# Mutational analysis of a nanobody designed against an XRE family regulator

The site studied on the XRE family transcriptional regulator of *Haemophilus parahaemolyticus* posed a problem of mixed chemistry. Its helices placed aromatic and aliphatic side chains among glutamates and lysines, beside polar loops, so a binder had to cover nonpolar surface without leaving polar groups buried and unpaired. All structures and binding outcomes were predicted computationally, and none was measured.

Target sequence: MDNLKPNAKEFYNPSPEYISGLIAIIQNKTGFSLAKIDYMLGLSRGTLRNYMRDPQTDERYRPHPYTVQFTLEELIKNLQAEKSE

Starting nanobody: QVQLVESGGGSVQAGGSLRLSCAASGQPFSEMITGWFRQAPGKEREGVAALFSEIGITYYADSVKGRFTVSLDNAKNTVYLQMNSLKPEDTALYYCAATTLVTSGVFSLSIYDYWGQGTQVTVSA

In silico complex, binder last:
């Protein structure tokens, strides 16, 4: 079982560029709004937006936790499987 | 089913440059993570550079930052590794690898489903 996930030590990427890319992939595949994705993950409205802000210029920036990253990655994997079936 | 074919390896003096190519069939690189790996004799295979095409992020091992550049030509479905300022320690068998997984663990060997056969790069002092 190489690369068992979730594994924050191995796979966490805190950059806003990375999580913004994940969200963009989901939105392109689904058409979901950011608020819809917040809701699906059980997050307060506006939470994902704060993860994507410029950390050097926007005080509202918060680094995303690995759990959110992992959930978005798994959502994309599920969307890929639906396309294959 | 994706098939990867590397080319562009060879021998060069230290300080020189080479460009490796990895052409894919079966699926576009624009939908994949592509990794370049290398293995010197007696050493484990290690990540050199990677490209997460869908989000446009590139990754480099510290030992090659500023000297190596990964890029994609979508029209040819080919990923390149431009290697400048080559050093004898860059001598290795270089492999192209690809996956459709979404991950930031781009240098983990086990995420890659498809591998090329490798191309030899030899850098003489």
């Amino acid at each position: 079982m190489d690369n068992l996930k979730p594994n924050a030590k191995e796979f966490y990427n805190p950059s806003p560029e990375y999580i913004s890319g994940l969200i963009a992939i989901i939105q392109n595949k689904t058409g979901f709004s950011l608020a819809k994705i917040d809701y699906m993950l059980g997050l307060s409205r506006g939470t994902l937006r704060n993860y994507m802000r410029d950390p050097q210029t926007d005080e509202r920036y918060r680094p995303h936790p690995y759990t959110v990253q992992f959930t978005l990655e798994e959502l994309i994997k599920n969307l890929q499987a639906e396309k294959s079936e | 089913q994706v098939q990867l074919v590397e080319s562009g390896g060879g021998s060069v003096q230290a300080g020189g440059s080479l460009r490796l190519s990895c052409a894919a069939s079966g699926q576009p690189f624009s939908e994949m993570i592509t990794g370049w790996f290398r293995q010197a004799p007696g050493k484990e295979r290690e990540g050199v550079a990677a490209l997460f095409s869908e989000i446009g992020i590139t990754y480099y091992a510290d030992s090659v930052k500023g000297r190596f550049t990964v890029s994609l030509d979508n029209a040819k479905n080919t990923v390149y590794l431009q290697m400048n300022s080559l050093k004898p320690e860059d001598t290795a068998l270089y492999y192209c690898a690809a996956t459709t997984l979404v991950t930031s663990g781009v240098f983990s060997l086990s995420i890659y489903d498809y591998w090329g056969q490798g191309t030899q790069v030899t850098v003489s002092a």

Residues were numbered sequentially along each chain, not by an antibody scheme. Every mutation was in the nanobody, and each mutant was built on and compared with the best design so far.

## 1. Tyr59Phe + Ser104Phe

Tyr59 in CDR2 grazed target Asn13 and Tyr18. Ser104 in CDR3 packed against both and hydrogen-bonded to Tyr18 and the target's Phe11 backbone. The mutant ranked far lower and could not be placed reliably. Losing the serine hydroxyl was a plausible cause, although neither mutation was tested alone.

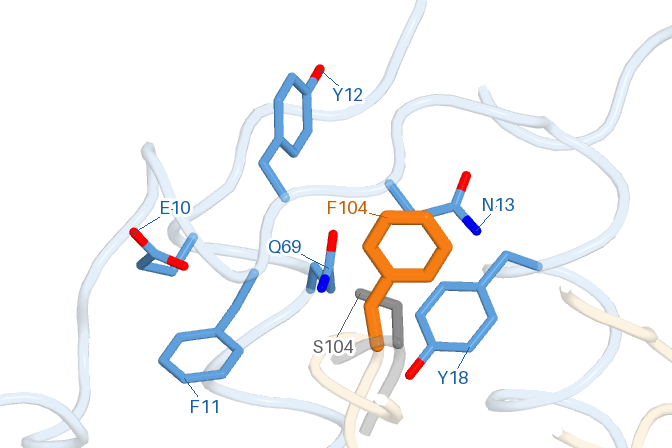
Ser104Phe near target Phe11, Asn13 and Tyr18, with the old side chain gray, the new one orange and target residues blue. The close-ups each come from a single predicted structure, whose polar contacts are dashed; the discussion ignores those that don't recur across predictions.

## 2. Ile55Arg + Thr103Val

Ile55 in CDR2 lay against target Tyr18, Gly21 and Ile25, while Thr103 in CDR3 brushed target Lys5, Phe11, Tyr18 and Glu73. Predicted binding was much weaker, with no dependable complex. A charged arginine probably suited that largely nonpolar helix face poorly.

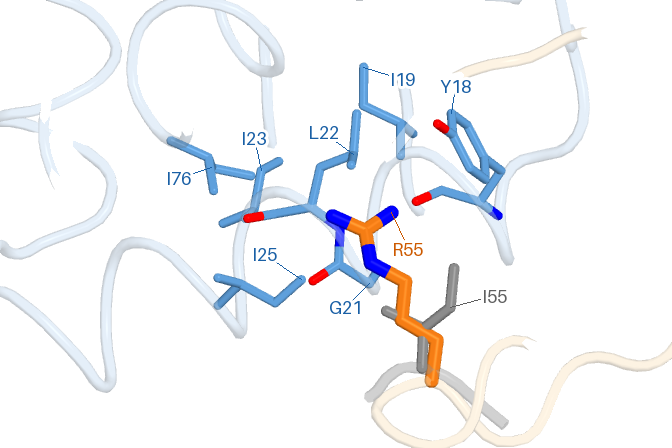
Ile55Arg, overlaid on the earlier pose, beside target Tyr18, Gly21 and Ile25.

## 3. Ile55Phe + Ser104Gly

Ile55 and Ser104 both contacted target Tyr18, from different loops. Replacing them was predicted to weaken binding greatly and left the binding mode uncertain. Phenylalanine may have had the wrong shape for the helix, while glycine removed a hydroxyl and perhaps loosened CDR3.

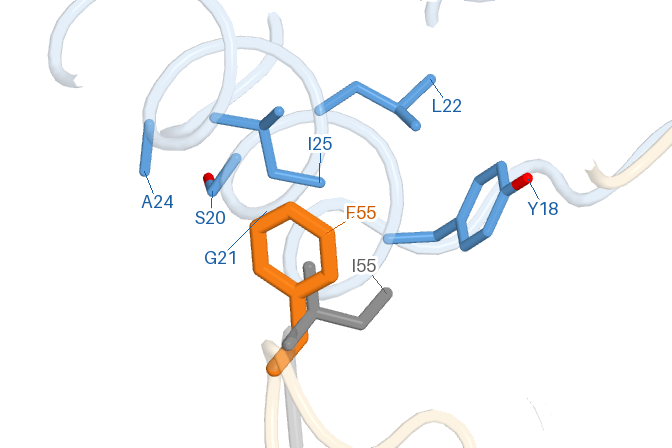
Ile55Phe, superimposed on the earlier pose, near target Tyr18, Gly21 and Ile25.

## 4. Ile55Tyr + Val102Trp

Ile55 covered target Gly21 and its helical neighbors, and Val102 in CDR3 rested on target Glu73 and Ile76. By the model, this mutant was far less likely to bind. No convincing arrangement emerged, possibly because large rings crowded places that compact side chains had filled.

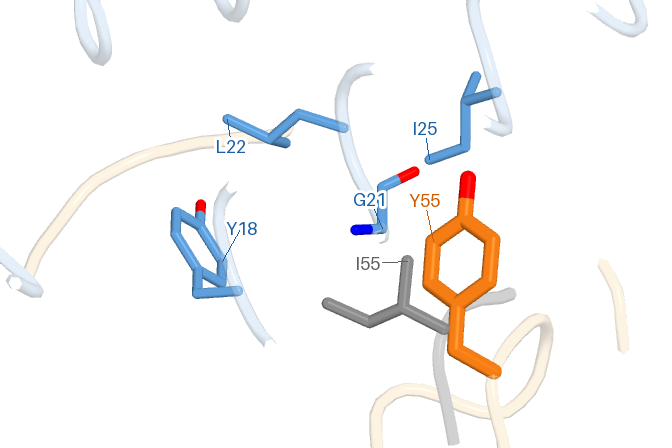
Ile55Tyr, overlaid on the earlier pose, with target Tyr18, Gly21, Leu22 and Ile25.

## 5. Ser110Gly

Ser110 in CDR3 hydrogen-bonded to target Asn3. Predicted binding was essentially unchanged, and the starting design was retained. Glycine kept only marginal contact with Asn3, suggesting that the bond was dispensable in this background.

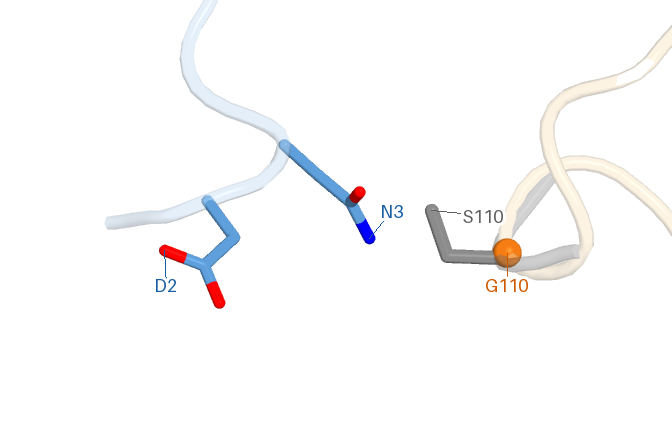
Ser110Gly beside target Asp2 and Asn3.

## 6. Glu54Gly + Ser110Tyr

Glu54 in CDR2 leaned on target Ile25, and Ser110 bonded to target Asn3. The mutant ranked lower. Tyr110 packed against target Asp2 and Asn3, with a backbone hydrogen bond to the latter, but Gly54 and binder Phe52 no longer packed against Ile25. Uncovering that hydrophobic residue probably outweighed any gain.

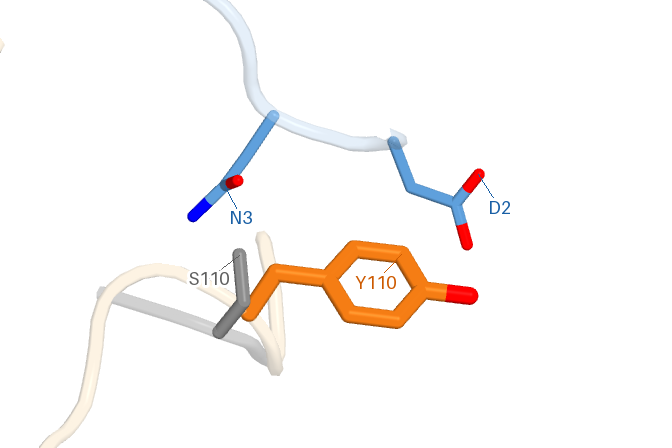
Ser110Tyr beside target Asp2 and Asn3.

## 7. Phe52His

Phe52 in CDR2 spanned target Tyr18 and Ile25. The mutant ranked about the same and was not adopted. Histidine only skimmed Tyr18, but binder Thr103 gained a backbone hydrogen bond to that residue, which may have offset the lost packing.

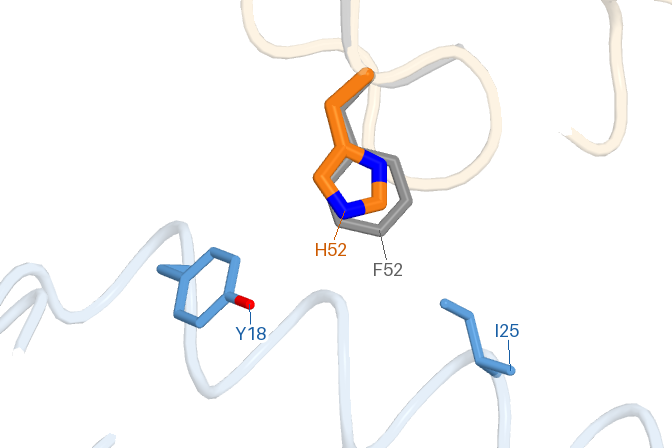
Phe52His with target Tyr18 and Ile25.

## 8. Gly105Val + Ser108Leu

In CDR3, Gly105 scarcely reached target Phe11, and Ser108 had no persistent contact. Predicted binding was stronger, and both mutations were carried forward. Val105 and Leu108 both packed against Phe11, and Leu108 also met target Glu10. Binder Glu54 gained a salt bridge to target Lys29, while Ser104 exchanged its bond to the Phe11 backbone for one to target Asn13. Covering the aromatic ring with aliphatic side chains was the likely benefit, although their separate contributions remained unknown.

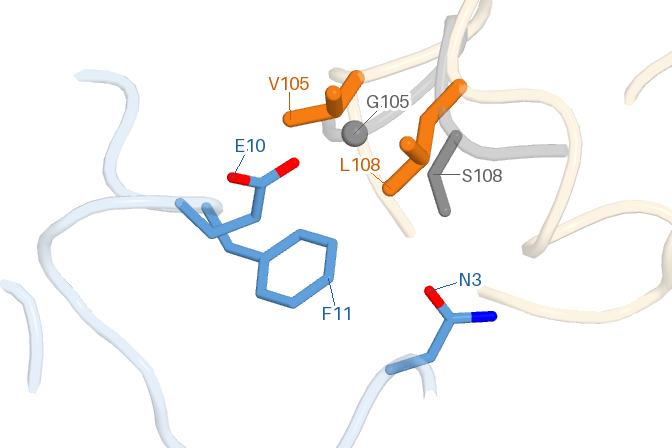
Gly105Val + Ser108Leu near target Asn3, Glu10 and Phe11.

## 9. Val102Ile + Thr103Leu

Val102 sat on target Glu73 and Ile76, and Thr103 lightly touched target Phe11, Tyr18 and Glu73. The pair was expected to hurt binding severely. Ile102 kept its packing and gained a backbone bond to target Lys5, and Leu103 reached Phe11. However, binder Leu108 lost its packing on Phe11 and Ser104 its backbone bond to Tyr18, suggesting that the added bulk shifted the loop.

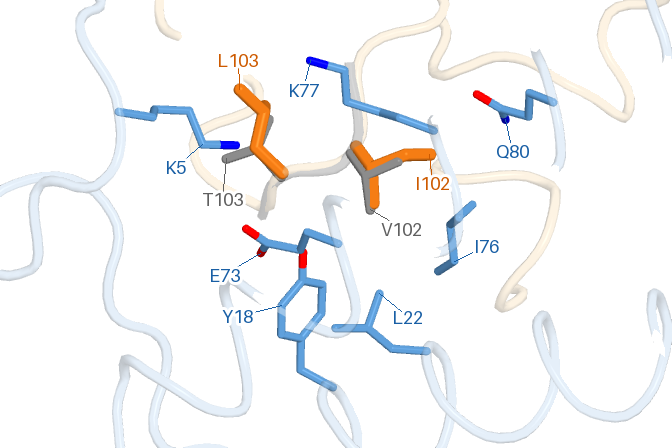
Val102Ile + Thr103Leu among target Lys5, Tyr18, Glu73 and Ile76.

## 10. Phe52Val + Leu101Tyr

Phe52 packed against target Tyr18 and Ile25, whereas Leu101 in CDR3 only grazed target Lys77. The mutant ranked far lower. Tyr101 met target Lys5 and bonded to the Asn3 backbone, but Val52 made no lasting contact. Binder Ile57 left target Glu17, and Ser104 lost its Asn13 packing and backbone bond to Tyr18. The new contacts apparently could not repay these losses.

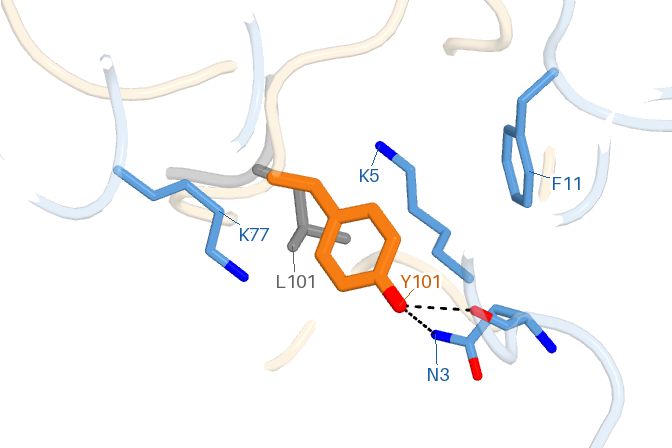
Leu101Tyr with target Asn3, Lys5, Phe11 and Lys77.

## 11. Glu54Tyr + Thr100Ile

Glu54 touched target Ile25 and paired with Lys29, while Thr100 in CDR3 brushed target Gln80. The mutations were predicted to weaken binding. Tyr54 still met Ile25, and Ile100 remained marginal. The salt bridge disappeared, along with Phe52's packing on Ile25 and Ser104's backbone bond to target Tyr18, and together these losses probably explained the decline.

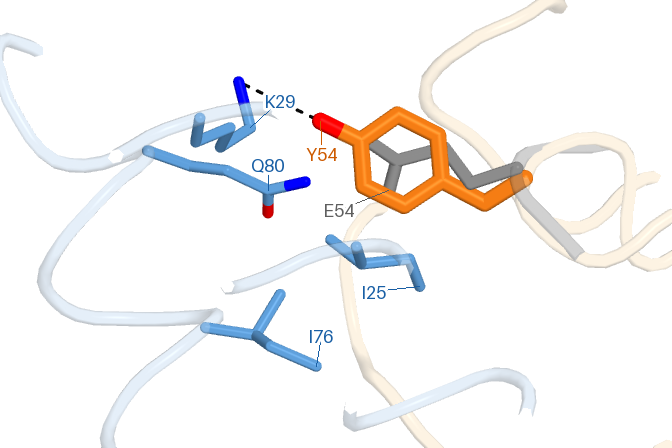
Glu54Tyr near target Ile25 and Lys29.

## 12. Phe52Lys + Ile55Thr

Phe52 and Ile55 jointly covered target Tyr18 and Ile25. Predicted binding was far weaker, and the model found no trustworthy orientation. Introducing a charge and a smaller polar group likely dismantled the hydrophobic face of CDR2.

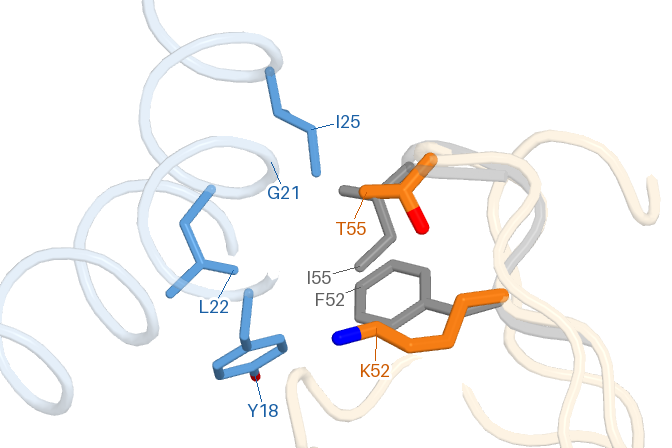
Phe52Lys + Ile55Thr, overlaid on the earlier pose, against target Tyr18, Gly21 and Ile25.

## 13. Ile57Arg + Ser104Tyr

Ile57 in CDR2 rested against target Glu17, and Ser104 hydrogen-bonded to target Asn13 and Tyr18. The model judged this mutant much less likely to bind and gave no reliable complex. Although arginine could in principle pair with Glu17, disturbing the serine's polar contacts may have mattered more.

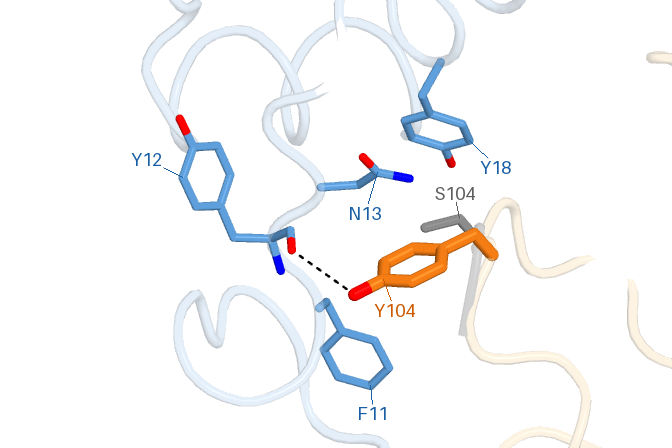
Ser104Tyr near target Phe11, Tyr12, Asn13 and Tyr18.

## 14. Ser110Gly

In the best design so far, Ser110 bonded to target Asn3 through both side chain and backbone. The mutant ranked far lower, with no well-defined binding mode. The same mutation had been neutral in mutant 5, so the loop carrying Val105 and Leu108 seemingly depended more on this anchor, or tolerated glycine's flexibility less.

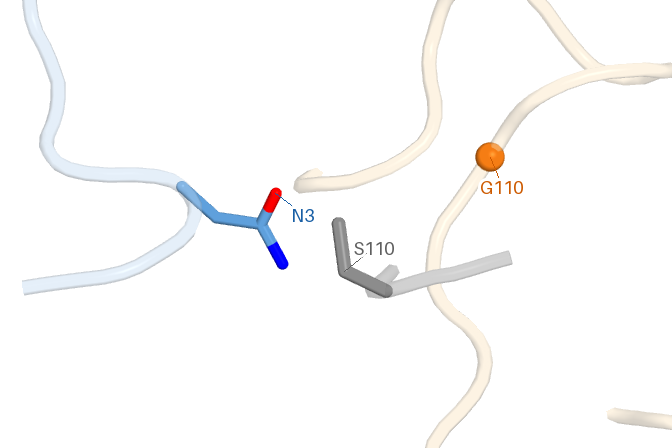
Ser110Gly, superimposed on the earlier pose, beside target Asn3.

## 15. Val102Asp + Ser104Gly

Val102 contacted target Glu73 and Ile76, while Ser104 bridged target Asn13 and Tyr18. A large weakening of binding was predicted, and the nanobody's placement became uncertain. Aspartate was probably repelled by Glu73, and glycine offered no side-chain hydrogen bond.

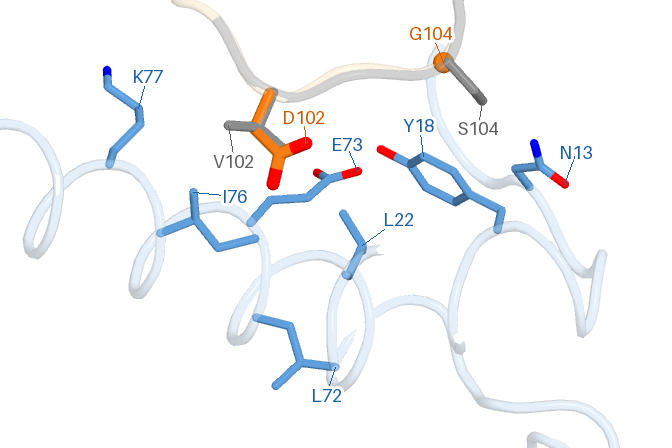
Val102Asp + Ser104Gly, overlaid on the earlier pose, with target Asn13, Tyr18, Glu73 and Ile76.

## 16. Leu101Met

Leu101 made only glancing contact with target Lys77. Its replacement was predicted to strengthen binding and was kept. Met101 packed against target Lys5 and Phe11. As the sole mutation it accounted for the gain, perhaps because its flexible, unbranched chain reached surface that leucine could not.

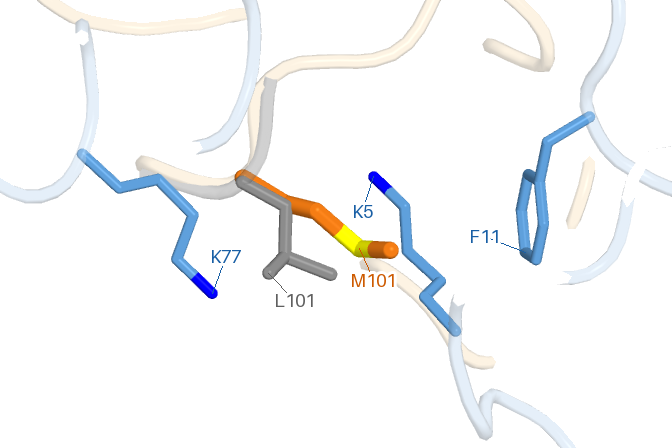
Leu101Met among target Lys5, Phe11 and Lys77.

## 17. Phe29Leu + Val102Pro

Phe29 in CDR1 had no stable target contact, while Val102 packed against target Glu73 and Ile76 and now made a backbone bond to Lys5. The mutant ranked higher and became the best design so far. Leu29 stayed out of contact, whereas Pro102 gave up the Lys5 bond and extended its packing to target Lys77. Binder Thr100 and Thr103 gained backbone bonds to target Gln80 and Tyr18, respectively, and Ser110 lost its backbone bond to Asn3. Proline may have stiffened CDR3 in a favorable shape, though an indirect effect of Leu29 could not be excluded.

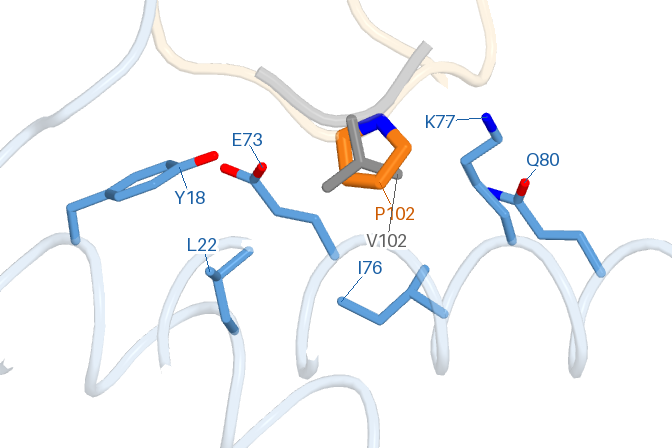
Val102Pro against target Glu73, Ile76, Lys77 and Gln80.

## 18. Met101Trp + Pro102Phe

Met101 now only brushed target Lys5, and Pro102 lay against target Glu73, Ile76 and Lys77. The mutations were expected to hurt binding greatly, and no credible complex resulted. Two adjacent aromatic residues probably crowded the helix while removing proline's restraint on the loop.

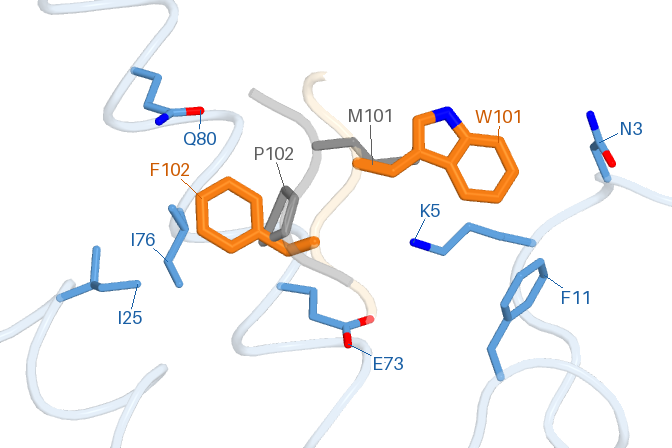
Met101Trp + Pro102Phe near target Lys5, Phe11, Glu73 and Ile76.

## 19. Thr100His + Ser104Trp

Thr100 bonded through its backbone to target Gln80, and Ser104 bonded to target Asn13 and Tyr18. Predicted binding was much weaker. His100 lost the Gln80 bond and Trp104 the Asn13 bond, yet tryptophan packed broadly, kept the Tyr18 bond and bonded to the backbones of target Phe11 and Tyr12. The contacts alone did not explain so large a decline.

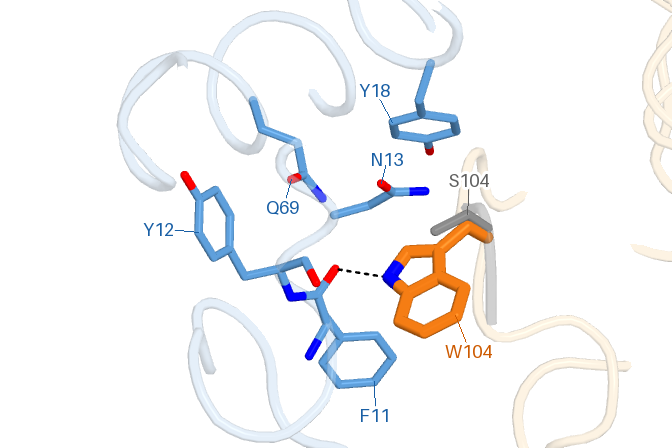
Ser104Trp with target Phe11, Tyr12, Asn13 and Tyr18.

## The final design and the preferences of the site

The best design overall was mutant 17, carrying Phe29Leu + Leu101Met + Val102Pro + Gly105Val + Ser108Leu. It ranked far higher than the starting nanobody, and its interface was predicted with confidence.

Final sequence: QVQLVESGGGSVQAGGSLRLSCAASGQPLSEMITGWFRQAPGKEREGVAALFSEIGITYYADSVKGRFTVSLDNAKNTVYLQMNSLKPEDTALYYCAATTMPTSVVFLLSIYDYWGQGTQVTVSA

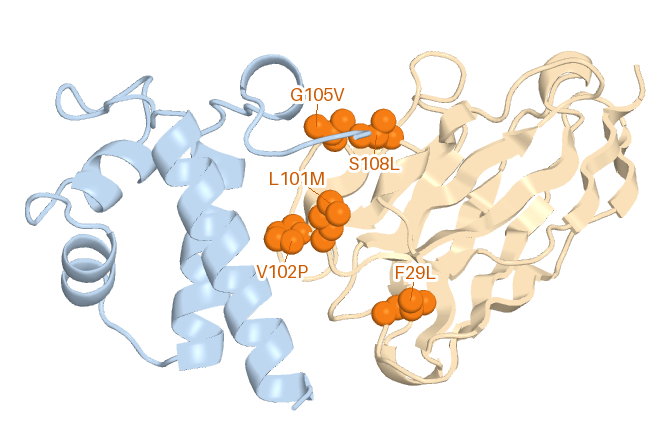
The final complex, with the target pale blue, the nanobody pale orange and side chains differing from the start as orange spheres.

In CDR2, the predictions favored hydrophobic Phe52, Ile55 and Ile57 along the target helix bearing Glu17, Tyr18, Gly21 and Ile25, with acidic Glu54 opposite target Lys29. Histidine was tolerated at position 52. In CDR3, they favored flexible methionine at 101, compact proline at 102 against target Glu73, Ile76 and Lys77, and aliphatic residues at 105 and 108 over target Phe11. Small polar residues supplied the hydrogen bonds: Ser104 to target Asn13 and Tyr18, Ser110 to target Asn3, and the Thr100 and Thr103 backbones to target Gln80 and Tyr18.

The predictions disfavored aromatic or charged residues at binder positions 55 and 102, and every replacement tried for Ser104, although this evidence came entirely from double mutants. Glycine at 110 was disfavored once CDR3 had changed. Overall, they favored added nonpolar packing that preserved the existing hold on target Tyr18 and Ile25.